# Editing a minibinder against a Vibrio PaaI family thioesterase

An aspartate marks this site, a negative charge on a helix of mostly small, uncharged residues beside an exposed strand. The target is a PaaI family thioesterase from an unclassified Vibrio, possibly just one domain of it. Structures and binding outcomes here are all predictions, with no experiment behind them.

Target sequence: MKVVKPNSHSSCIACGESNLSSHSFGLQFLTDSESSVIAKVTLDERYQGYSQVLHGGVISTLLDAAMTHCLFSKSIEAMTAELNVRFIKSVPINQELEIGAQLSGERRGIYQLTSYISLRGDILARGKAKFLIGKCKLM

Starting binder, 68 residues: GRDFEFRFTRTRDDPGGKATARLRFSLDENGRLTVDFTPDKNAKNRELLSDALFAARYALSKFKKFLR

A model of the two together, with the target as the first chain:
């Protein structure tokens, strides 16, 4: 089942519509279980850092987007307050990647999620994040 | 003005290493955005800065909904 994104993401770099953003990854997540989502994507040379390898910031954004859409699948909109990324192996361009996320816990209005990027079953990167629901605390 | 903090941590398995950055975004009354980057002791790594600023762009895009 397709994850429905809110209208506020129509210009989003990760999942925005191509006619609204020339740099959108075009991600489309599907529910994988009640608390998980998955997408497949191939990214070309526009998104590389070192030759033939995705830029670390792109990798990090893919992981965050997966977790964000996992929350969208549950009708939860939240802010990423903490993002932890583990680069395990180089993530190649021009290969079909699997990107997934799972809700791992909730307490006191904090959602904890994990995410991954894999290629043919081999995990290349992992994300962990804490999300806060509702209003961001401004200082 | 309004402030927003995003903590970004990354590690690499080969070669190993952990680096953390805190980015504080301040939006003044004229809509001018300023960014304070507070890295840990490995702060001179240009790759950390590039990764962190890129990742923060997506986090900030989600925050914009709450500014309205």
């Amino acid at each position: 089942m397709k994850v429905v994104k809110p209208n506020s993401h129509s210009s989003c770099i990760a999942c925005g519509e191509s006619n609204l953003s020339s740099h959108s990854f075009g991600l489309q997540f599907l529910t994988d279980s009640e608390s998980s989502v998955i997408a497949k994507v191939t990214l070309d040379e526009r998104y590389q850092g070192y030759s033939q390898v995705l830029h670390g910031g792109v990798i990090s954004t893919l992981l965050d987007a997966a977790m964000t859409h996992c929350l969208f699948s549950k009708s939860i909109e939240a802010m990423t307050a903490e993002l932890n990324v583990r680069f395990i192996k180089s993530v190649p361009i021009n290969q079909e990647l699997e990107i997934g996320a799972q809700l791992s816990g909730e307490r006191r209005g904090i959602y904890q999620l994990t995410s991954y990027i894999s290629l043919r079953g081999d995990i290349l990167a992992r994300g962990k994040a804490k999300f806060l629901i509702g209003k961001c605390k401004l200082m | 003005g309004r402030d927003f903090e995003f903590r970004f941590t990354r590690t690499r398995d080969d070669p190993g290493g952990k680096a953390t950055a805190r980015l504080r975004f301040s939006l003044d009354e004229n809509g001018r955005l300023t960014v304070d980057f507070t890295p840990d002791k490995n702060a001179k790594n240009r790759e950390l800065l590039s990764d962190a600023l890129f990742a923060a762009r997506y986090a900030l895009s989600k925050f914009k909904k709450f500014l309205r």

The binder's first strand pairs with the target's strand from Ala81 to Phe87. Its helix lies across the target's helix, where binder Lys62 forms a salt bridge with that aspartate, Asp64. Each mutant is built on the running best, initially the starting binder. Edited residues always belong to the binder, and the residues they contact to the target.

## p.Lys65Gln

Helix residue Lys65 rests against the target's Ser8 and Glu77, forming a salt bridge with the latter. This mutant is predicted to match the running best and is set aside. Glutamine trades the bridge for hydrogen bonds to His9 and the Ser8 backbone, apparently an even exchange.

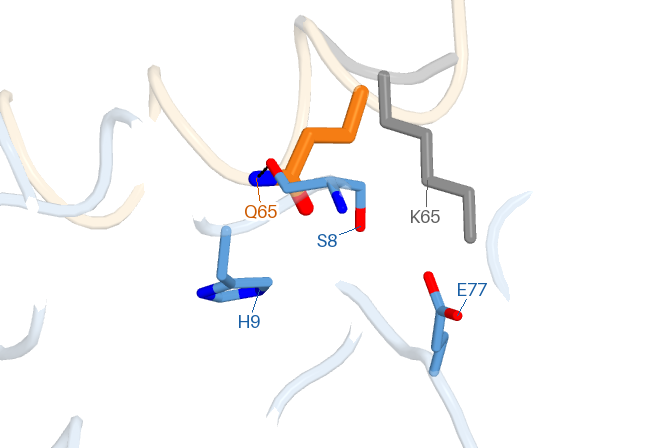
p.Lys65Gln near target Ser8, His9 and Glu77, with the old side chain gray, the new one orange and target residues blue. The close-ups each come from a single predicted structure, whose polar contacts are dashed; a bond that most other predictions lack is treated as absent in the text.

## p.Phe66Met

Next along the helix, Phe66 lies against the target's Met79 and Gly134. p.Phe66Met is predicted to improve binding and joins the running best. Methionine keeps both partners and adds Glu77, Ala78 and Cys136, although binder Lys65 loses its salt bridge. A flexible chain may follow this surface better than a rigid ring.

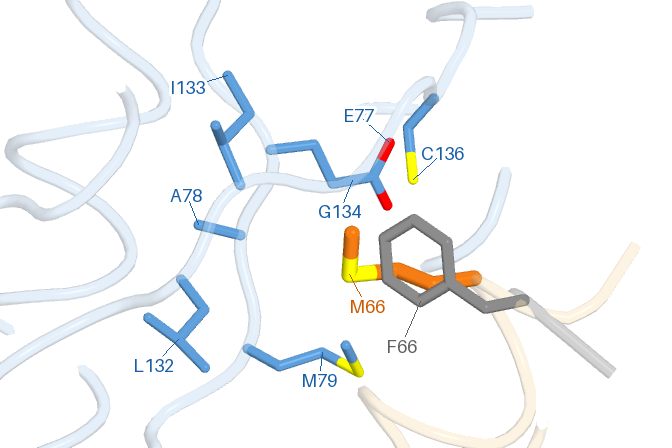
p.Phe66Met with target Glu77, Ala78, Met79, Gly134 and Cys136.

## p.Phe4Val, p.Phe6Leu and p.Phe54Tyr

In the strand, Phe4 covers the target's Met79 to Ala81, and Phe6 meets Thr80 and Leu83. Helix residue Phe54 sits on Gly57 and Val58. The predicted effect on binding is negative, so the set is dropped. Val4 keeps only Met79, Leu6 trades Leu83 for Ala81 and Glu82, and Tyr54 adds His55. Reduced hydrophobic cover along the strand may be responsible, but no edit is isolated.

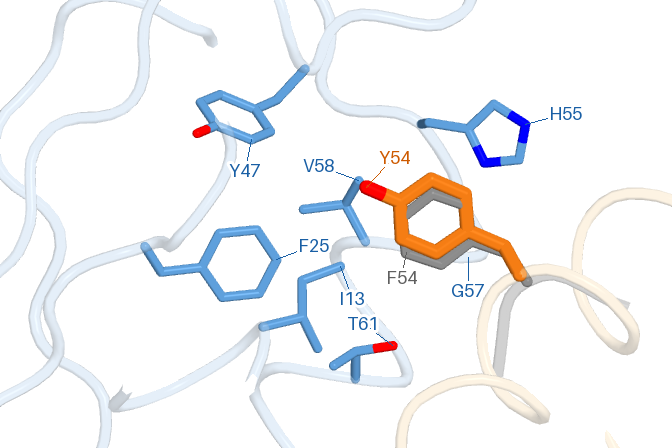
p.Phe54Tyr with target His55, Gly57, Val58 and Thr61.

## p.Glu5Met, p.Thr11Ile and p.Arg12Lys

Glu5 grazes the target's Ala81, Thr11 makes backbone hydrogen bonds with Val85 and Phe87, and Arg12 leans on Phe87. The mutant falls far below the running best in predicted binding and is discarded. It has no reliable modelled placement, so contacts cannot explain the loss.

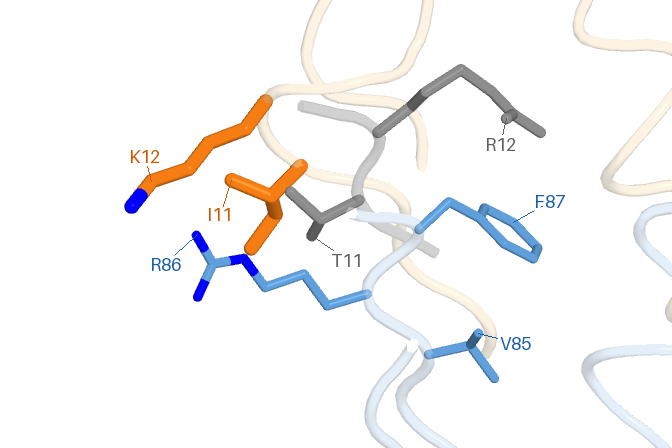
p.Thr11Ile and p.Arg12Lys laid onto the earlier design's pose, beside target Val85, Arg86 and Phe87.

## p.Phe4Tyr

Phe4 spans the target's Met79, Thr80 and Ala81. p.Phe4Tyr is expected to make no real difference to binding and is not kept. Tyrosine hydrogen-bonds to the Thr80 backbone but gives up Ala81, changes that may cancel.

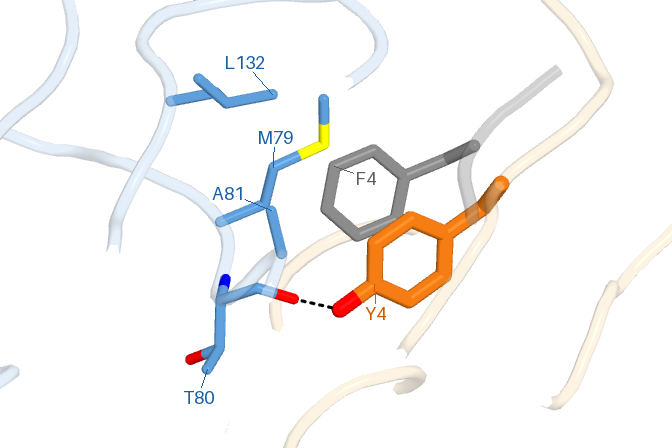
p.Phe4Tyr with target Met79, Thr80 and Ala81.

## p.Phe4Tyr, p.Phe6Met and p.Arg10Ala

Phe4 again starts on the target's Met79 to Ala81, Phe6 on Thr80 and Leu83, and Arg10 on Phe87. The computed effect on binding is positive, and all three edits enter the running best.

Tyr4 bonds to the Thr80 backbone, Met6 adds Ala81, and Ala10 only skims Val85 and Phe87. Binder Leu48 now reaches Phe87, while binder Thr9 and Ser50 lose hydrogen bonds. Since Tyr4 alone is neutral, the gain likely involves Met6, Ala10 or the combination.

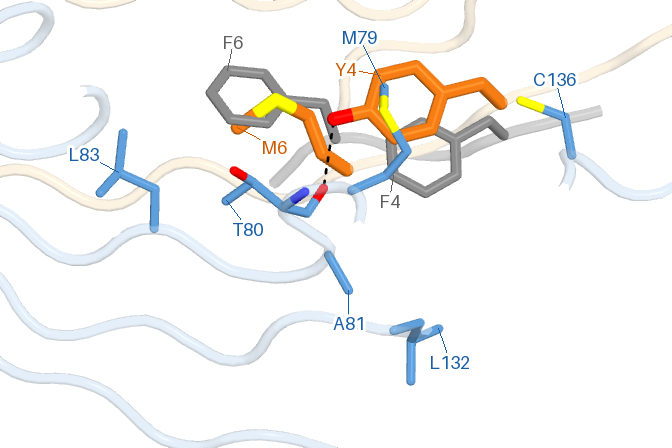
p.Phe4Tyr and p.Phe6Met with target Met79, Thr80, Ala81 and Leu83.

## p.Ala59Glu

Helix residue Ala59 scarcely reaches the target's Met79. The mutant is predicted to draw level with the running best, which stays unchanged. Glutamate hydrogen-bonds to Thr80 but approaches Asp64, so charge repulsion may offset the new bond.

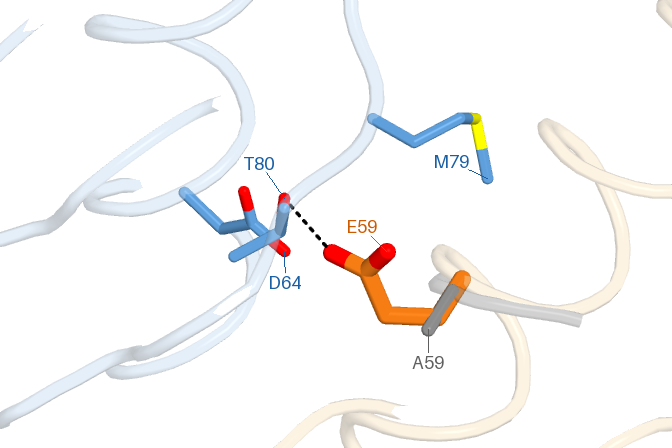
p.Ala59Glu with target Asp64, Met79 and Thr80.

## p.Glu47Gln, p.Ala55Val and p.Ala59Val

Glu47 hydrogen-bonds to the target's Tyr50, Ala55 skims Gly57, Ser60 and Thr61, and Ala59 skims Met79. These edits are predicted to impair binding severely and are dropped. Gln47 loses the hydrogen bond, and neither valine packs closely. Binder Tyr58 shifts from Ala65 to Ile13, and binder Lys62 loses its bond to Thr80. The branched valines may displace the helix, though their share is uncertain.

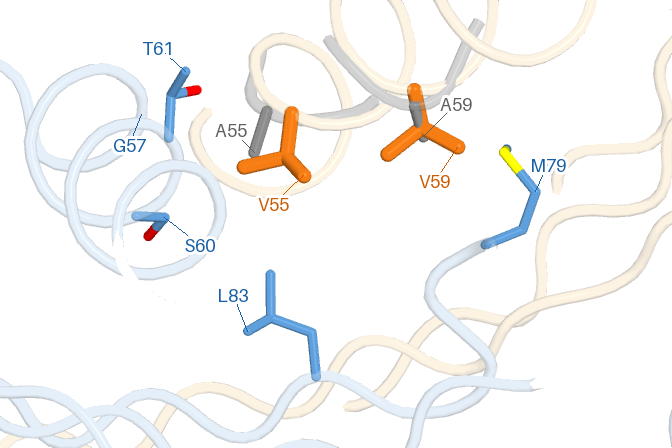
p.Ala55Val and p.Ala59Val with target Gly57, Ser60, Thr61, Met79 and Leu83.

## p.Asp13Glu, p.Ala59Val and p.Lys65Arg

Loop residue Asp13 forms a salt bridge with the target's Arg86, bonds to the Phe87 backbone and touches Ile88. Ala59 grazes Met79, while Lys65 meets Ser8 and His9. The effect on modelled binding is negative, and nothing is kept. Glu13 preserves its contacts, Val59 stays marginal, Arg65 swaps His9 for Cys12, and binder Met6 loses Leu83. These small shifts reveal no clear cause.

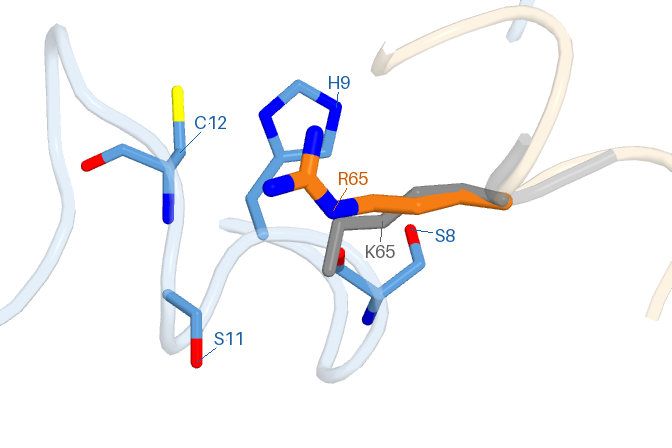
p.Lys65Arg with target Ser8, His9, Ser11 and Cys12.

## p.Glu5Asp, p.Asp13Glu and p.Ala55Val

Glu5 brushes the target's Thr80 and Ala81, Asp13 engages Arg86 to Ile88, and Ala55 brushes Gly57, Ser60 and Thr61. The mutant is predicted to underperform the running best and is discarded. Asp5 and Val55 remain marginal, and Glu13 loses Ile88. Binder Lys62 loses its bond to Thr68, and binder Tyr58 again trades Ala65 for Ile13. That shift accompanies both Val55 mutants, hinting that valine nudges the helix.

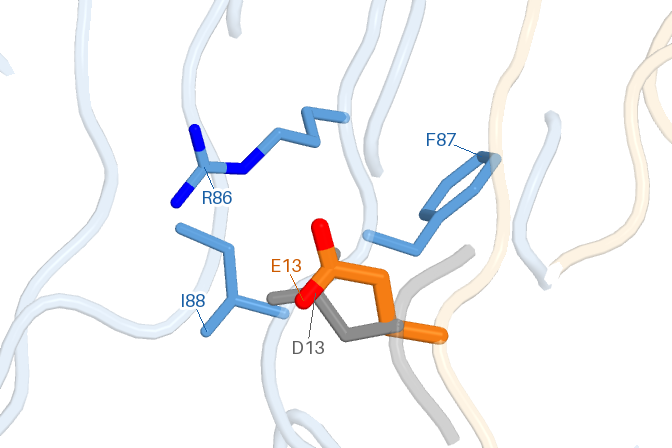
p.Asp13Glu with target Arg86, Phe87 and Ile88.

## p.Glu5Asp

Glu5 makes only glancing contact with the target's Thr80 and Ala81. Alone, p.Glu5Asp is predicted to leave binding about the same, and it is not adopted. Aspartate stays peripheral, also grazing Cys136 and Met139, so the previous loss more likely involves its companion edits.

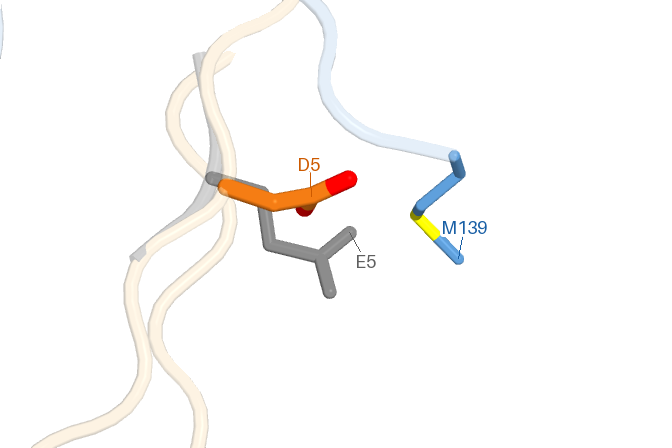
p.Glu5Asp near target Met139.

## p.Tyr58Trp

Helix residue Tyr58 nestles among the target's Cys12, Ala14, Thr61, Asp64 and Ala65. The computed effect of p.Tyr58Trp on binding is negative, so tyrosine stays. Tryptophan keeps every partner and adds a hydrogen bond to Asp64. The contacts do not explain the loss, though the larger ring may fit awkwardly.

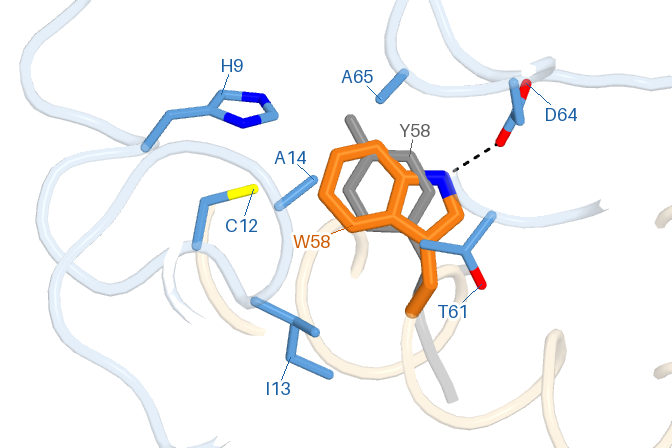
p.Tyr58Trp with target Cys12, Ala14, Thr61, Asp64 and Ala65.

## p.Phe54Gln

Phe54 covers the target's His55, Gly57 and Val58. This mutant trails the running best in predicted binding and is dropped. Glutamine retains only His55. Glycine leaves its backbone exposed, and a flat, nonpolar ring probably covers that patch better than a polar chain.

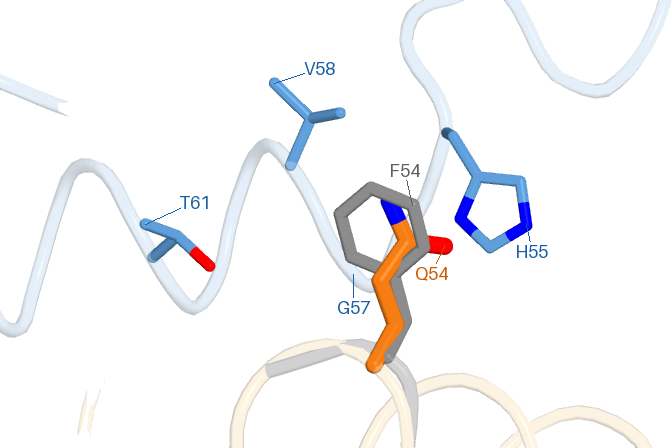
p.Phe54Gln with target His55, Gly57 and Val58.

## p.Tyr4Glu, p.Glu47Arg and p.Asp51Glu

Tyr4 lies on the target's Met79 and Thr80, and Glu47 bonds to Tyr50. Asp51 rests on Gly56 and bonds to the Gly57 backbone. The set is expected to impair binding and is not kept. Glu4 hardly reaches the target, Arg47 touches Tyr50 without a hydrogen bond, and Glu51 moves its bond to Gly56. Losing the aromatic ring is one plausible cause among several.

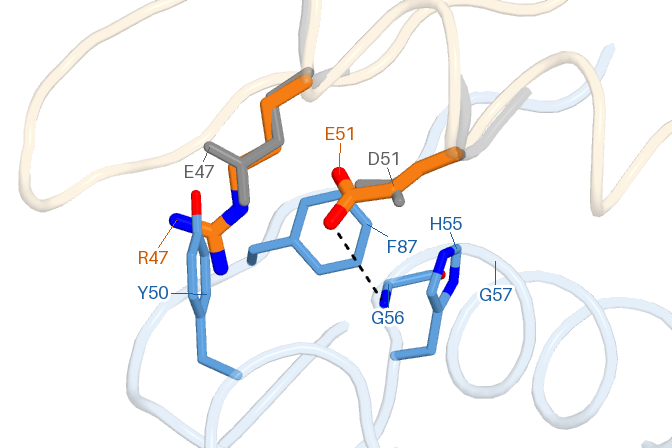
p.Asp51Glu and p.Glu47Arg with target Tyr50, His55, Gly56 and Gly57.

## p.Phe8Arg, p.Glu47Ala and p.Met66Arg

Strand residue Phe8 sits against the target's Ser60, Leu83 and Val85, Glu47 bonds to Tyr50, and Met66 touches Met79. The predicted effect on binding is strongly negative, and the set is discarded. No trustworthy complex emerges. Putting charges on two largely nonpolar patches may be costly, but no single edit can be blamed.

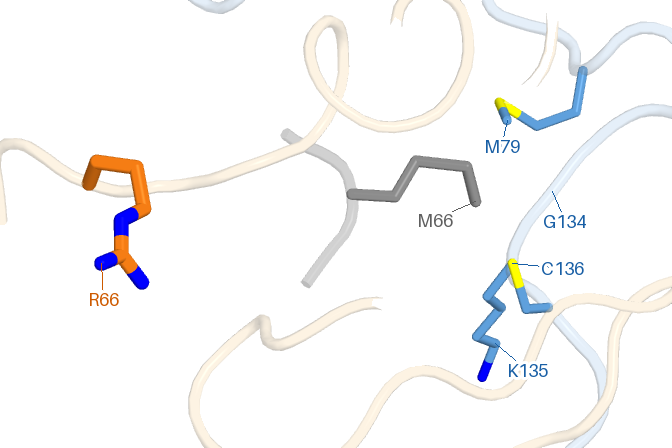
p.Met66Arg laid onto the earlier design's pose, beside target Met79, Gly134, Lys135 and Cys136.

## p.Met6Phe

Met6 contacts the target's Thr80, Ala81 and Leu83. With the original phenylalanine restored, the mutant is predicted to underperform the running best, so methionine stays. The ring misses Ala81, and binder Lys62 loses Met79. This isolated reversal supports a contribution from Met6, perhaps because it can bend along the strand.

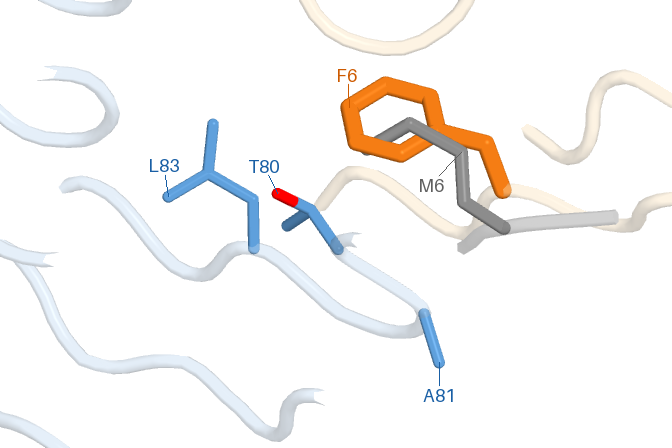
p.Met6Phe with target Thr80, Ala81 and Leu83.

## p.Tyr58Leu

Tyr58 links the target's Cys12 and Ala14 to Thr61, Asp64 and Ala65. p.Tyr58Leu is predicted to weaken binding and is dropped. Leucine reaches only Thr61 and Asp64. Together with the tryptophan result, this suggests a pocket sized for tyrosine.

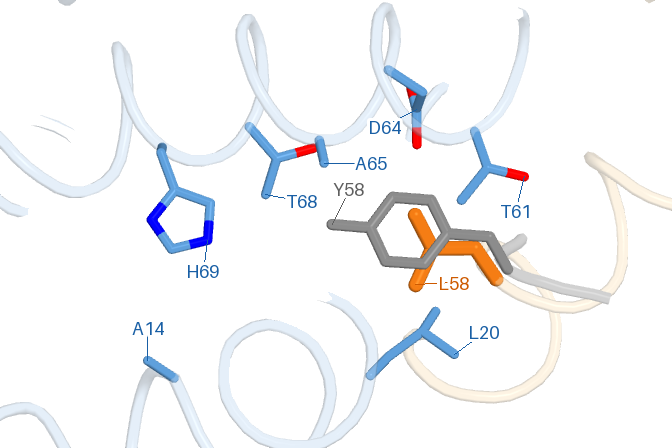
p.Tyr58Leu with target Ala14, Thr61, Asp64 and Ala65.

## p.Ala10Asn

Ala10 lightly brushes the target's Val85 and Phe87. The effect of p.Ala10Asn on computed binding is sharply negative, so alanine stays. There is no dependable pose to inspect. Size alone is an unlikely cause, since arginine is accommodated earlier, but asparagine's poor suitability for strands may disturb the pairing.

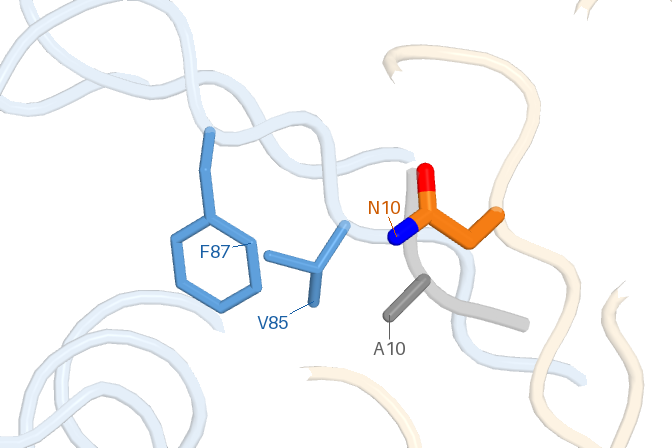
p.Ala10Asn laid onto the earlier design's pose, beside target Val85 and Phe87.

## p.Arg7Asn, p.Phe54Ser and p.Lys65Arg

Arg7 pairs through its backbone with the target's Ala81 and Leu83, Phe54 covers His55, Gly57 and Val58, and Lys65 meets Ser8 and His9. The mutant lands far below the running best in predicted binding and is discarded. Asn7 keeps the pairing, Ser54 withdraws almost entirely, and Arg65 loses His9. Uncovering the Gly57 patch echoes the Gln54 result, though the other edits may contribute.

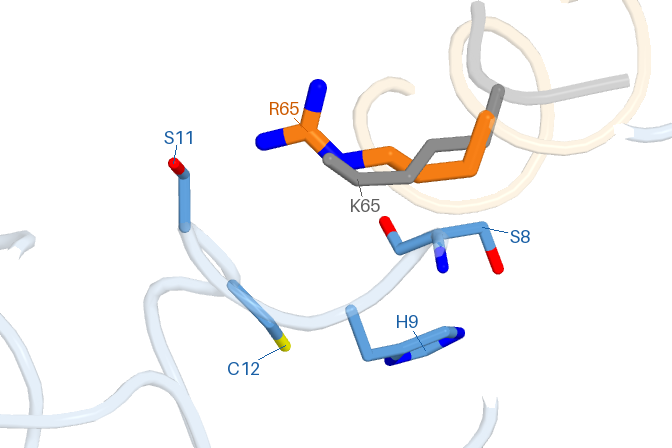
p.Lys65Arg with target Ser8, His9, Ser11 and Cys12.

## What this target wants from a binder

The best design overall carries p.Phe4Tyr, p.Phe6Met, p.Arg10Ala and p.Phe66Met. It is predicted to bind far better than the starting binder, with a confidently modelled interface.

Final binder: GRDYEMRFTATRDDPGGKATARLRFSLDENGRLTVDFTPDKNAKNRELLSDALFAARYALSKFKKMLR

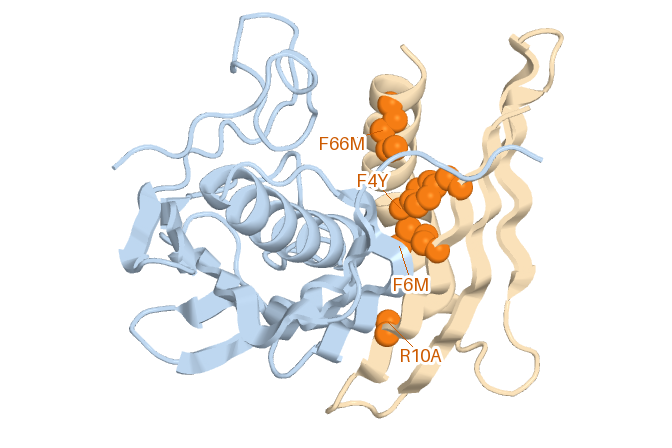
The whole final complex, with the target pale blue, the binder pale orange and side chains that differ from the start as orange spheres.

The predictions favor a binder strand paired through Arg7, Thr9, Thr11 and Asp13 with the target's Ala81 to Phe87. They favor an aromatic ring at binder position 4 and flexible methionines at 6 and 66, around the target's Met79 to Leu83. On the binder helix, phenylalanine suits position 54 over the target's Gly57, and tyrosine suits position 58 between the target's loop and helix.

The design also keeps Phe8 on the target's Leu83 and Val85, Lys62 paired with Asp64, Asp13 with Arg86, and Glu47 bonded to Tyr50, although none is tested alone. Binder positions 5, 59 and 65 each tolerate the one polar edit tried singly there.

The predictions argue against asparagine at binder position 10, glutamine at 54, and tryptophan or leucine at 58. Valines at 55 and 59 and arginines at 8 and 66 are also suspect, though only from combined edits. An added hydrogen bond is no guarantee of better predicted binding here, where the shape of the side chain appears to matter more.